A minibinder against Streptomyces Cas6

The target is the type I-E CRISPR-associated protein Cas6/Cse3/CasE from Streptomyces: MTHWLARLTLNPRCEQARRDATGPDSPVHLHRRVMSLYPDDAGPDPRARFGVLYRAEETPAGVHLIIQSNHKPDPGRLPTDYGTLTTTSLDPLLDALAPGRHIHYRCVASAVRKPGATTRAAYNLPAVVPLKGTAAAEWWMRQAEKTGINAHTAQHEPLDPVDSPRPGNERRAQRIRHNRTRFEGTATITDPDLLRTRIIEGIGRGKPYGCGLLSIAPARRPV

The starting design is a 63-residue minibinder: MKKYKKLYKILEENPGKKYKTKNYTVWLEQGVIDVVIKFDGKIFPITFLANLISSDILEELKQ

Modelled complex:
């Protein structure tokens, strides 16, 4: 199975691209746009079926999206003048994972804790509590250990949160808060098979909202 | 992002010019930094990961 990595460079002169990339609803709009690159009739969970993960990034030339999937995205599904899609195989990078290799990494993730039933009852807490700041950074270090890397550094930067509809509440629109944090740093690979699996599956929650894509690249290790 | 912006400014002075280093070939095309990574004899063509490796690219450009 070929894994794909793509860059969608939004055209700043395209109104639809600007609307998708700006404002409080941009994660919802961007999710819809990213999924439009893939076949429509994919059953109940097309994101999971095509393994779609993405991350929005701002550059001096505008916004671009880094998109990972197990199905090649189709730029012909984009509106006229929306942007430029560049696609490459991720397989050479995945095939190069080896223990002891030094990497740069970046991941936007939605850090959470899941308090036990006794604590939830005592403090009237939801089953999933979003984290931010230092607590999110501590969460990331635990995730990295479970991801097959030894993270040497972990800078963290908060992003705007996303509020999503709560499943199953048909009488009221209720929202679930997803805090998002960008983690970046350097690491050494400890378990390349586990790392491969986590890159493909994504890290944590909020994948529709641009979370979970772990990007890596070879790093030059000082001697 | 500071290192990406620094790399962008360097490349912007000569758009389309390919800078070849020990491990990278990097250039700016239509507002986008493209890079080819050569690492351990393997080539990773046209990677959108320039923002992850901008410091390493900048370091090699000084050499």
């Amino acid at each position: 199975m070929t894994h794909w990595l793509a860059r969608l460079t939004l055209n700043p002169r395209c109104e639809q691209a600007r609307r998708d990339a700006t404002g409080p609803d941009s994660p919802v709009h961007l999710h819809r746009r990213v999924m439009s690159l893939y076949p429509d009739d994919a059953g109940p969970d097309p994101r999971a079926r095509f393994g779609v993960l993405y991350r929005a990034e701002e550059t001096p030339a505008g916004v671009h999206l880094i998109i990972q999937s197990n199905h090649k995205p189709d730029p012909g599904r984009l509106p006229t003048d929306y942007g430029t899609l560049t696609t490459t195989s991720l397989d050479p990078l995945l095939d190069a994972l080896a223990p002891g290799r030094h990497i740069h990494y970046r991941c936007v993730a939605s850090a959470v804790r899941k308090p036990g039933a006794t604590t939830r009852a005592a403090y009237n807490l939801p089953a999933v509590v979003p984290l931010k700041g230092t607590a999110a950074a501590e969460w990331w270090m635990r995730q990295a250990e479970k991801t097959g890397i030894n993270a040497h550094t972990a800078q963290h930067e908060p992003l705007d949160p996303v509020d999503s509809p709560r499943p199953g509440n048909e009488r009221r629109a209720q929202r679930i808060r997803h805090n998002r944090t960008r983690f970046e740093g350097t690491a050494t690979i400890t378990d390349p098979d586990l790392l491969r699996t986590r890159i493909i599956e994504g890290i944590g929650r909020g994948k529709p909202y641009g979370c979970g894509l772990l990007s890596i690249a070879p790093a030059r290790r000082p001697v | 992002m500071k290192k990406y912006k620094k790399l962008y400014k360097i490349l912007e002075e000569n758009p389309g010019k390919k800078y070849k280093t020990k491990n990278y070939t990097v250039w700016l095309e239509q507002g986008v930094i493209d890079v080819v990574i050569k690492f351990d004899g393997k080539i990773f063509p046209i990677t959108f990961l320039a923002n992850l490796i901008s410091s390493d690219i900048l370091e090699e450009l000084k050499q």

The site lies largely on target strands, which present R7, R101, H104 and P218, and extends to a helix bearing L93 and A96 and to loops bearing P60 and R220. At the start, the binder's D34 and D40 form salt bridges with target R7 and R101. Binder F48 rests against target L5, R7, I66 and T88, while L52, I53 and D56, in the binder's second helix, gather around target H104. All structures and effects on binding are computed, not measured, and reflect how a structure prediction model judges the interface.

The variant bearing I37L is predicted to perform like the starting design. In the binder's second strand, isoleucine only grazes target P218, whereas leucine settles against it. Binder F48 meanwhile loses touch with target I66, so the changes may offset each other. The starting design is retained.

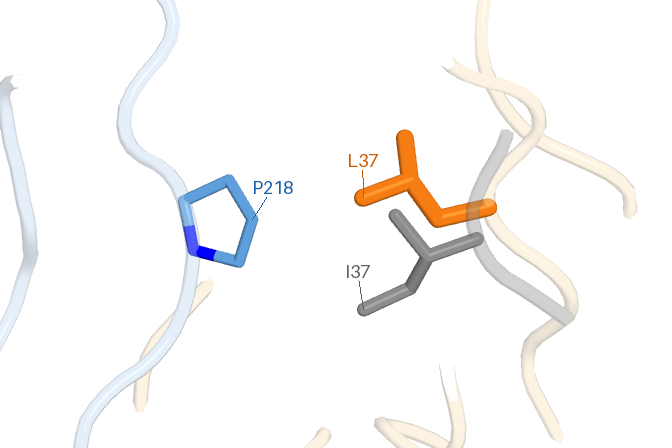
I37L beside target P218, with the old side chain gray, the new one orange and target residues blue. Only one of the repeated predictions is pictured each time, with dashes for its possible hydrogen bonds; the text follows the consensus of the predictions, so the two can differ.

With K5L and D56E together, the variant is a tighter predicted binder and becomes the best design so far. Binder position 5, in the first helix, goes from brushing target P60 to making no lasting contact. At position 56, the longer glutamate keeps the hydrogen bond to target H104 and still lies against R220, though the bond to that arginine's backbone is lost. Binder I37 also comes to rest on target P218. Neither substitution can be credited alone, and both are carried forward.

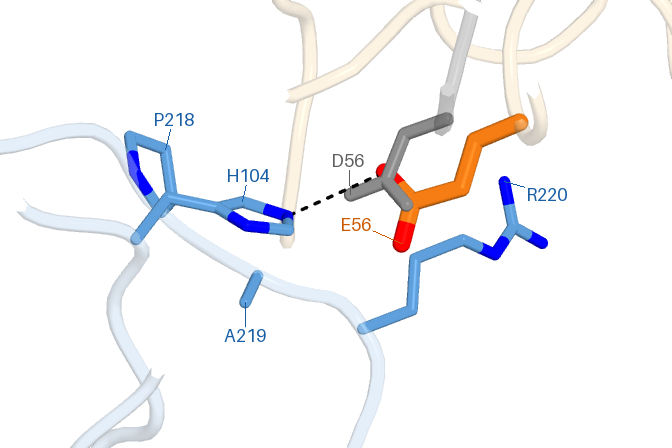
D56E with target H104, P218, A219 and R220.

Computationally, the variant carrying E56F binds far less favorably than the best design so far. Phenylalanine lies against target H104 but cannot accept its hydrogen bond, and both it and binder F39 are out of contact with target R220. A carboxylate appears to suit the space between histidine and arginine much better than a nonpolar ring, and E56 stays.

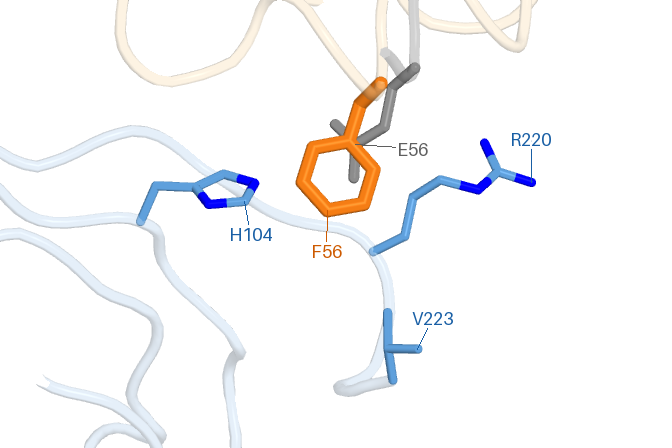
E56F with target H104, R220 and V223.

Following D34N and F39Y, the binder is expected to hold the target more weakly. The neutral amide at position 34 reduces the salt bridge with target R7 to a hydrogen bond. In the same binder strand, tyrosine keeps the contact with target P218 but trades R220 for R101. The lost charge is a plausible cost, although the pair cannot be separated here, and it is set aside.

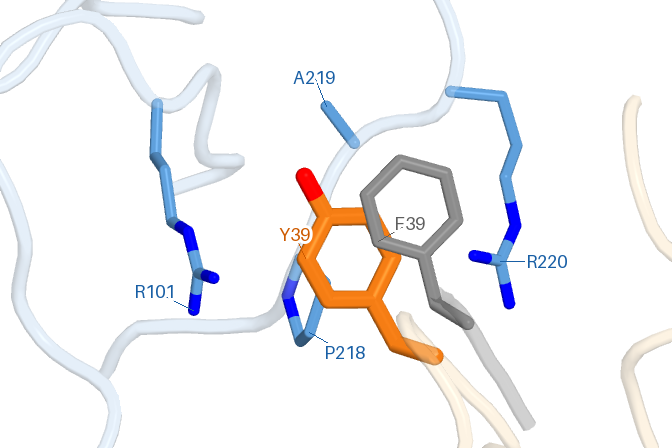
F39Y with target R101, P218, A219 and R220.

For N23W with E56L, predicted affinity worsens sharply. Tryptophan, in a binder loop, leans on target R220, which asparagine scarcely reached. Leucine at position 56, however, gives up the glutamate's contacts with both H104 and R220 of the target. The result fits a need for a polar group at 56, though the bulky tryptophan may share the blame.

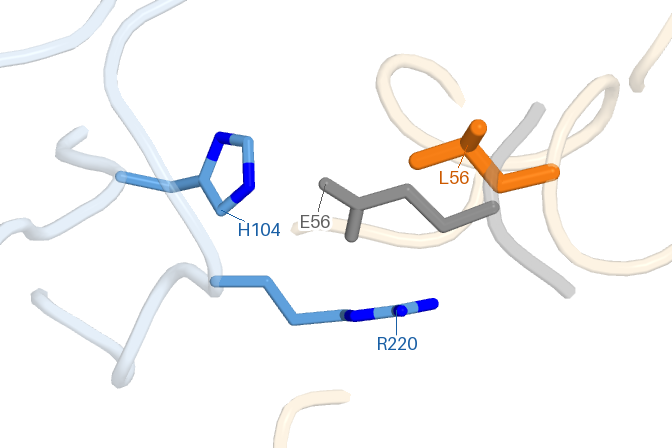
E56L with target H104 and R220.

The variant bearing F48L is predicted to underperform the best design so far. From its binder loop, phenylalanine spans target L5, A6, R7 and I66, while leucine reaches only L5 and I66. The salt bridge between binder E60 and target R220 also disappears. In this pose, the broad ring probably covers the strand surface better than a smaller side chain can.

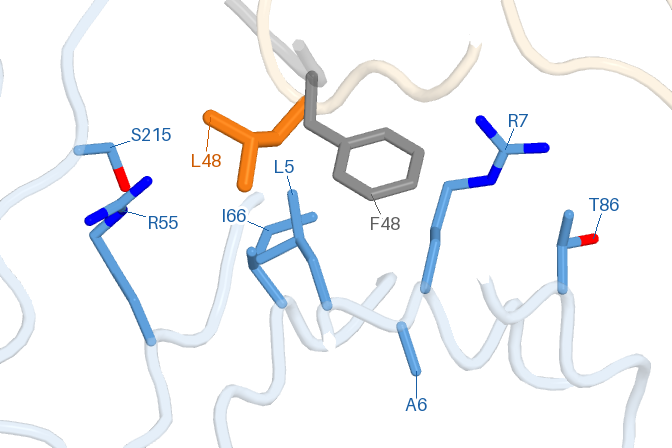
F48L with target L5, A6, R7, I66 and nearby residues.

When D40Y and E60L are evaluated together, the variant is about as tight a predicted binder as the best design so far. Binder D40, in a loop, is by now only marginally in touch with target R101, and tyrosine lies against both R101 and P218. In the second helix, leucine replaces the salt bridge to target R220 with simple packing. Added surface contact may balance the lost charge pair, and neither substitution is kept.

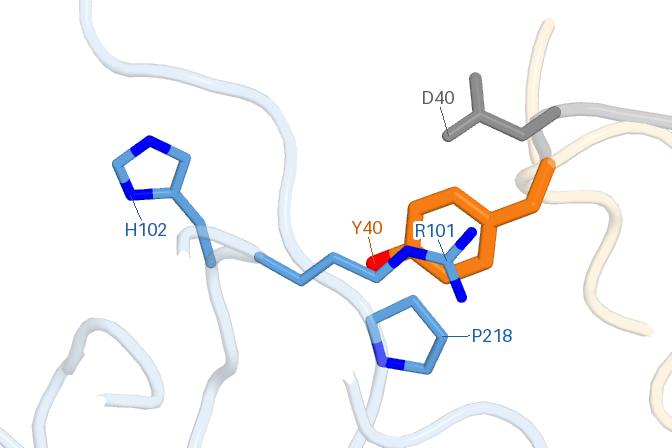
D40Y with target R101, H102 and P218.

In the model, the variant carrying E29V and F48V binds less favorably. Position 29, in the binder's first strand, has no stable contact with either side chain. Valine at 48, like leucine, holds target L5 and I66 but lets go of A6 and R7. This reduced coverage is the likelier cause, and both substitutions are dropped.

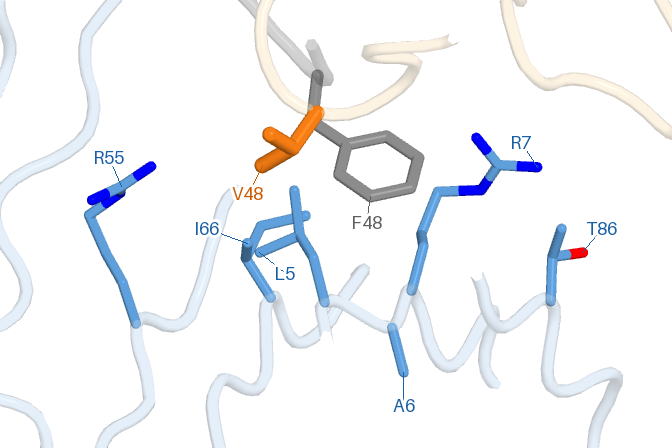
F48V with target L5, A6, R7, I66 and nearby residues.

After D34E and F39V, modelled binding is much weaker. Glutamate preserves the salt bridge with target R7, but binder F48 slips off target A6 and R7. Valine at 39 still meets target P218 and no longer reaches R220. Keeping the charge at 34 is evidently not enough for this pair; the longer acid, the missing ring or both may disturb the fit.

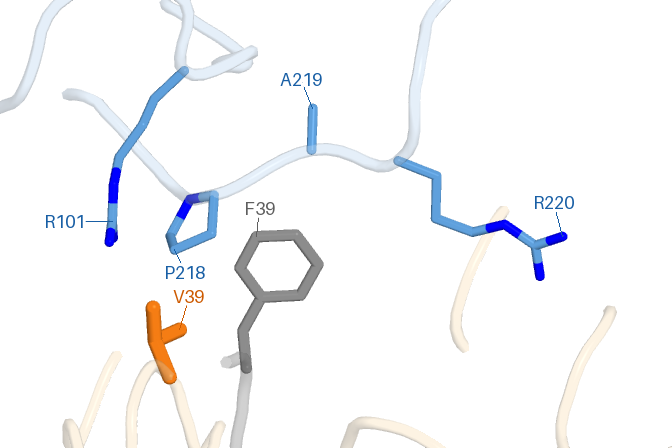
F39V with target R101, P218, A219 and R220.

With E29W and S in place of F at position 48 (F48S), predicted affinity falls. Tryptophan only skims target R7. Serine keeps a contact with target I66 and makes a backbone hydrogen bond to R106, but abandons L5, A6 and R7. Binder N23 and K38 gain backbone hydrogen bonds to target R220, while E60 loses its salt bridge there. The new bonds apparently do not make up for what is lost.

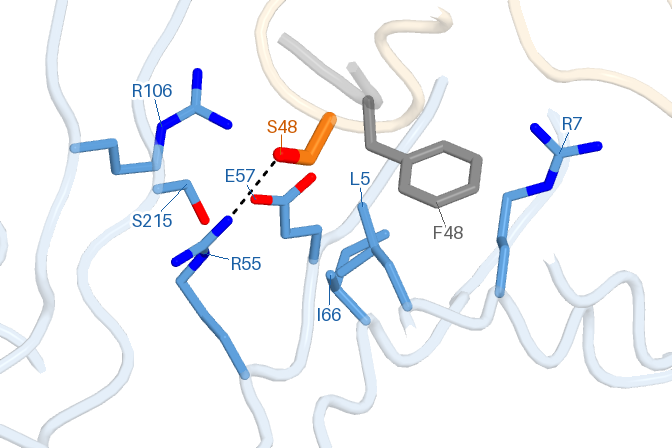
F48S with target L5, R7, I66, R106 and nearby residues.

The variant bearing I46L is predicted to fall short of the best design so far. This binder loop residue exchanges faint contacts with target L5 and T88 for equally faint ones with L93 and P218. Binder I37 and F44 both leave target P218, while binder E59 gains a salt bridge to target R221. Altered branching may unsettle the neighboring packing, but these mixed changes offer no clear explanation.

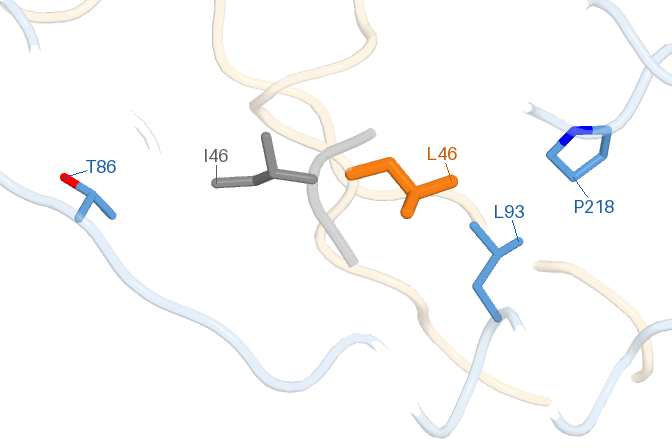
I46L with target T86, L93 and P218.

The substitution E60K yields a far looser predicted binder. Where the binder's glutamate formed a salt bridge with target R220, lysine puts a positive charge next to the arginine, and binder F39 also loses contact with it. Since neutral leucine was tolerated here alongside D40Y, repulsion probably matters more than the missing salt bridge. E60 stays.

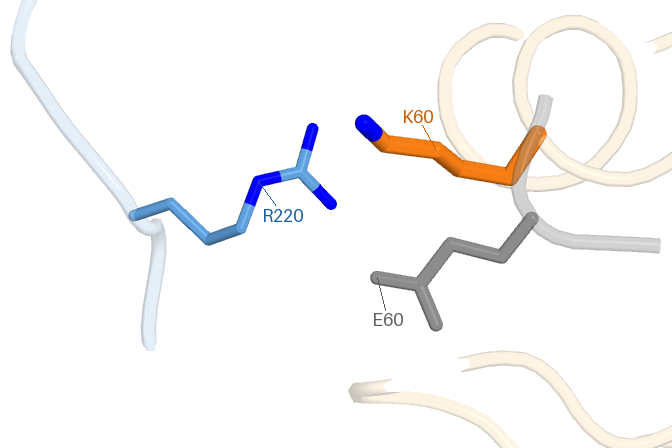
E60K beside target R220.

Computationally, the variant carrying F39Y and A50P binds more favorably, and it becomes the best design so far. Tyrosine keeps target P218 and releases R220. Proline, in the loop before the binder's second helix, meets target H104, where alanine had no consistent partner, and it may also stiffen that loop. The pose shifts: binder N23 comes against target R220, binder G31 and K38 make backbone hydrogen bonds to target T59 and R220 respectively, and binder F48 leaves target L5. F39Y also appeared in a variant predicted to be weaker, so the gain belongs to the pair, and both are carried forward.

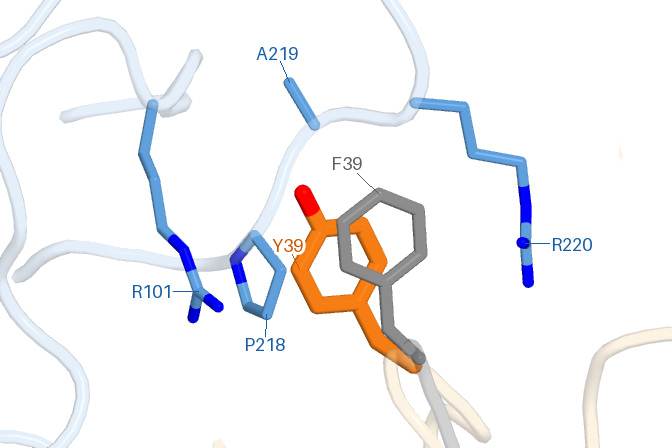
F39Y with target R101, P218, A219 and R220.

Following Y8D, the binder is predicted to bind about as strongly as before. Tyrosine in the binder's first helix rests on target P60, and aspartate does not. The contact of binder L5 with that proline also goes, as does the hydrogen bond from binder G31 to target T59. This edge of the interface seems to contribute little, and Y8 is left in place.

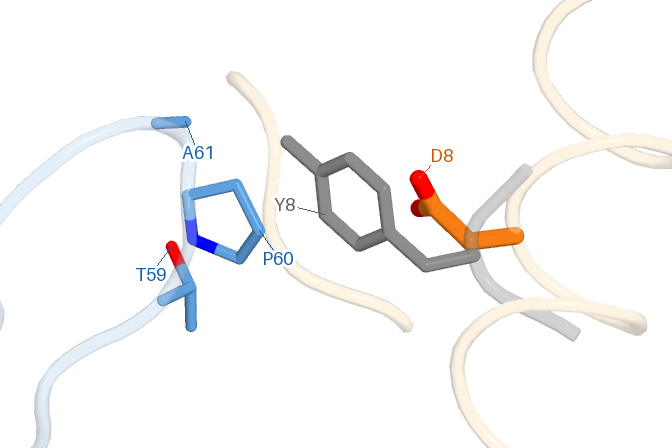
Y8D with target T59, P60 and A61.

For F48P, predicted affinity is maintained. In the shifted pose, binder F48 lies across target H104 to R106 and S215 to A217. Proline instead touches target L5, I66 and S215, while the neighboring binder L49 takes over H104 and Y105. That substitute packing may explain why the ring can be spared here, unlike in the earlier pose. With no gain, F48 remains.

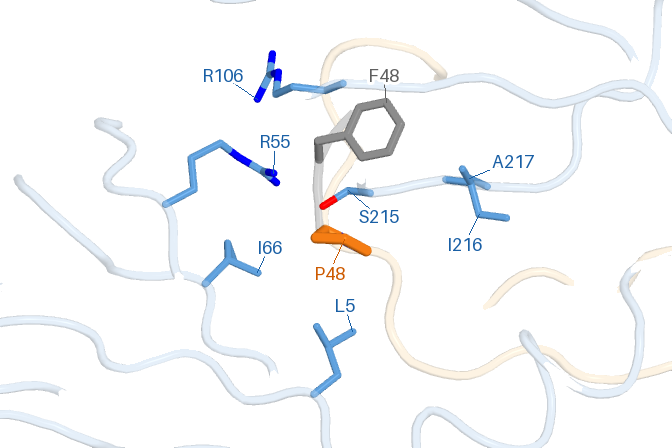
F48P with target L5, I66, R106, S215 and nearby residues.

The variant bearing N23F and Y24F is predicted to perform far below the best design so far. Binder N23 now hydrogen bonds to target R220, whereas phenylalanine can only lie against it. Position 24, in the first strand, hardly reaches that arginine with either ring. Hydrogen bonds from binder K38 to target R220 and from binder T47 to target S215 vanish too. The loss of these polar links may be responsible, though the substitutions are not tested separately.

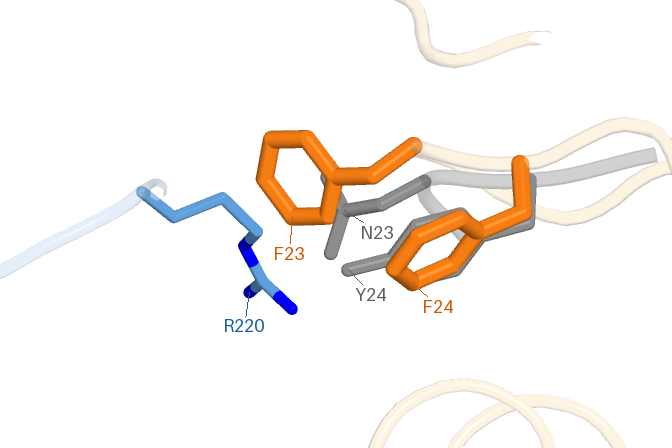
N23F and Y24F near target R220.

With N51E, the variant is a tighter predicted binder and becomes the best design so far. Neither asparagine nor glutamate makes a persistent target contact from this position in the second helix, so the contacts do not explain the gain. Glutamate might stabilize the start of the helix or complement the arginine-rich site from a distance.

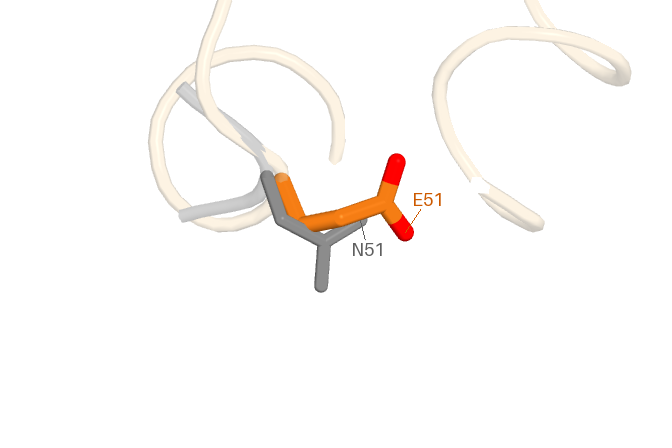
N51E, with no target residue close enough to be drawn.

In the model, the variant carrying D40E and I53Y binds far less favorably. Binder position 40 has a salt bridge to target R101 with either acid. Tyrosine at 53 keeps target H104, adds A217 and hydrogen bonds to the backbone of P218. Yet the pose shifts, and binder Y8, G31 and T47 lose their contacts with target P60, T59 and L5 respectively. The larger side chains may gain local contact at the expense of the overall fit, and the pair is discarded.

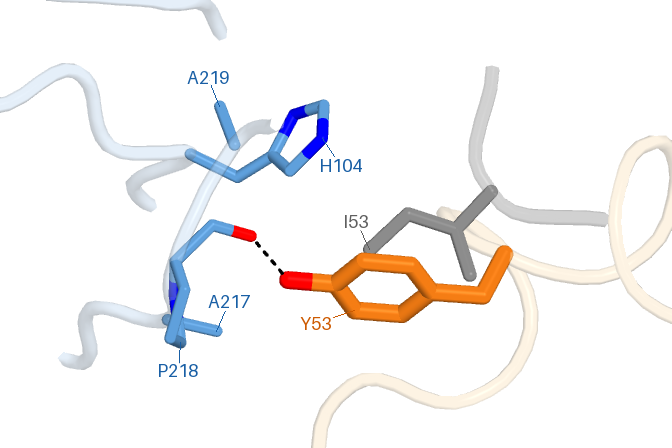
I53Y with target H104, A217, P218 and A219.

The best design overall is the variant that introduced N51E, and it also carries K5L, F39Y, A50P and D56E. Its modelled interface is confident, and it is predicted to bind far better than the starting design.

Its sequence is: MKKYLKLYKILEENPGKKYKTKNYTVWLEQGVIDVVIKYDGKIFPITFLPELISSEILEELKQ

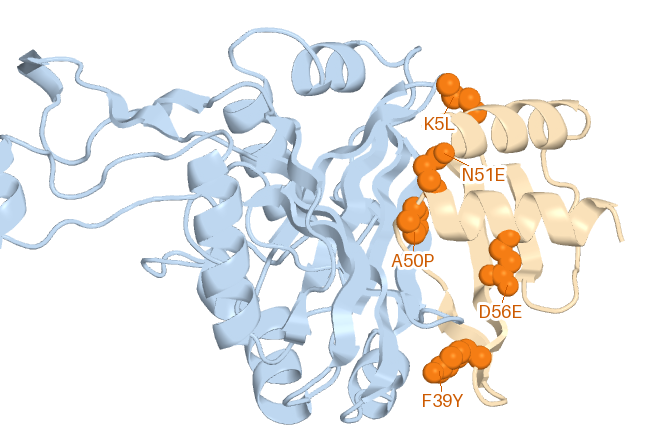
The final complex, with the target pale blue, the binder pale orange and the side chains that differ from the start shown as orange spheres.

The predictions favor a binder that meets this target's arginines with acidic or polar groups: D34 at target R7, D40 at R101, and E56 and N23 at R220. They also favor glutamate at binder position 51, although it makes no direct contact. Between the charges, they favor nonpolar packing, with binder F48 across target H104 to R106 and S215 to A217, binder P50, L52 and I53 around target H104, an aromatic ring at 39 on target P218, and binder F44 against target L93, A96 and P218.

The predictions disfavor a nonpolar residue at binder position 56, a positive charge at 60 and leucine at 46. Shrinking F48 is costly in the earlier pose, though proline is tolerated in the later one. Variants that alter D34, put an aromatic ring at 23 or enlarge I53 also fare worse, but always alongside a second substitution. Positions 8 and 37 appear more forgiving, and added contact is not in itself a sign of better predicted binding.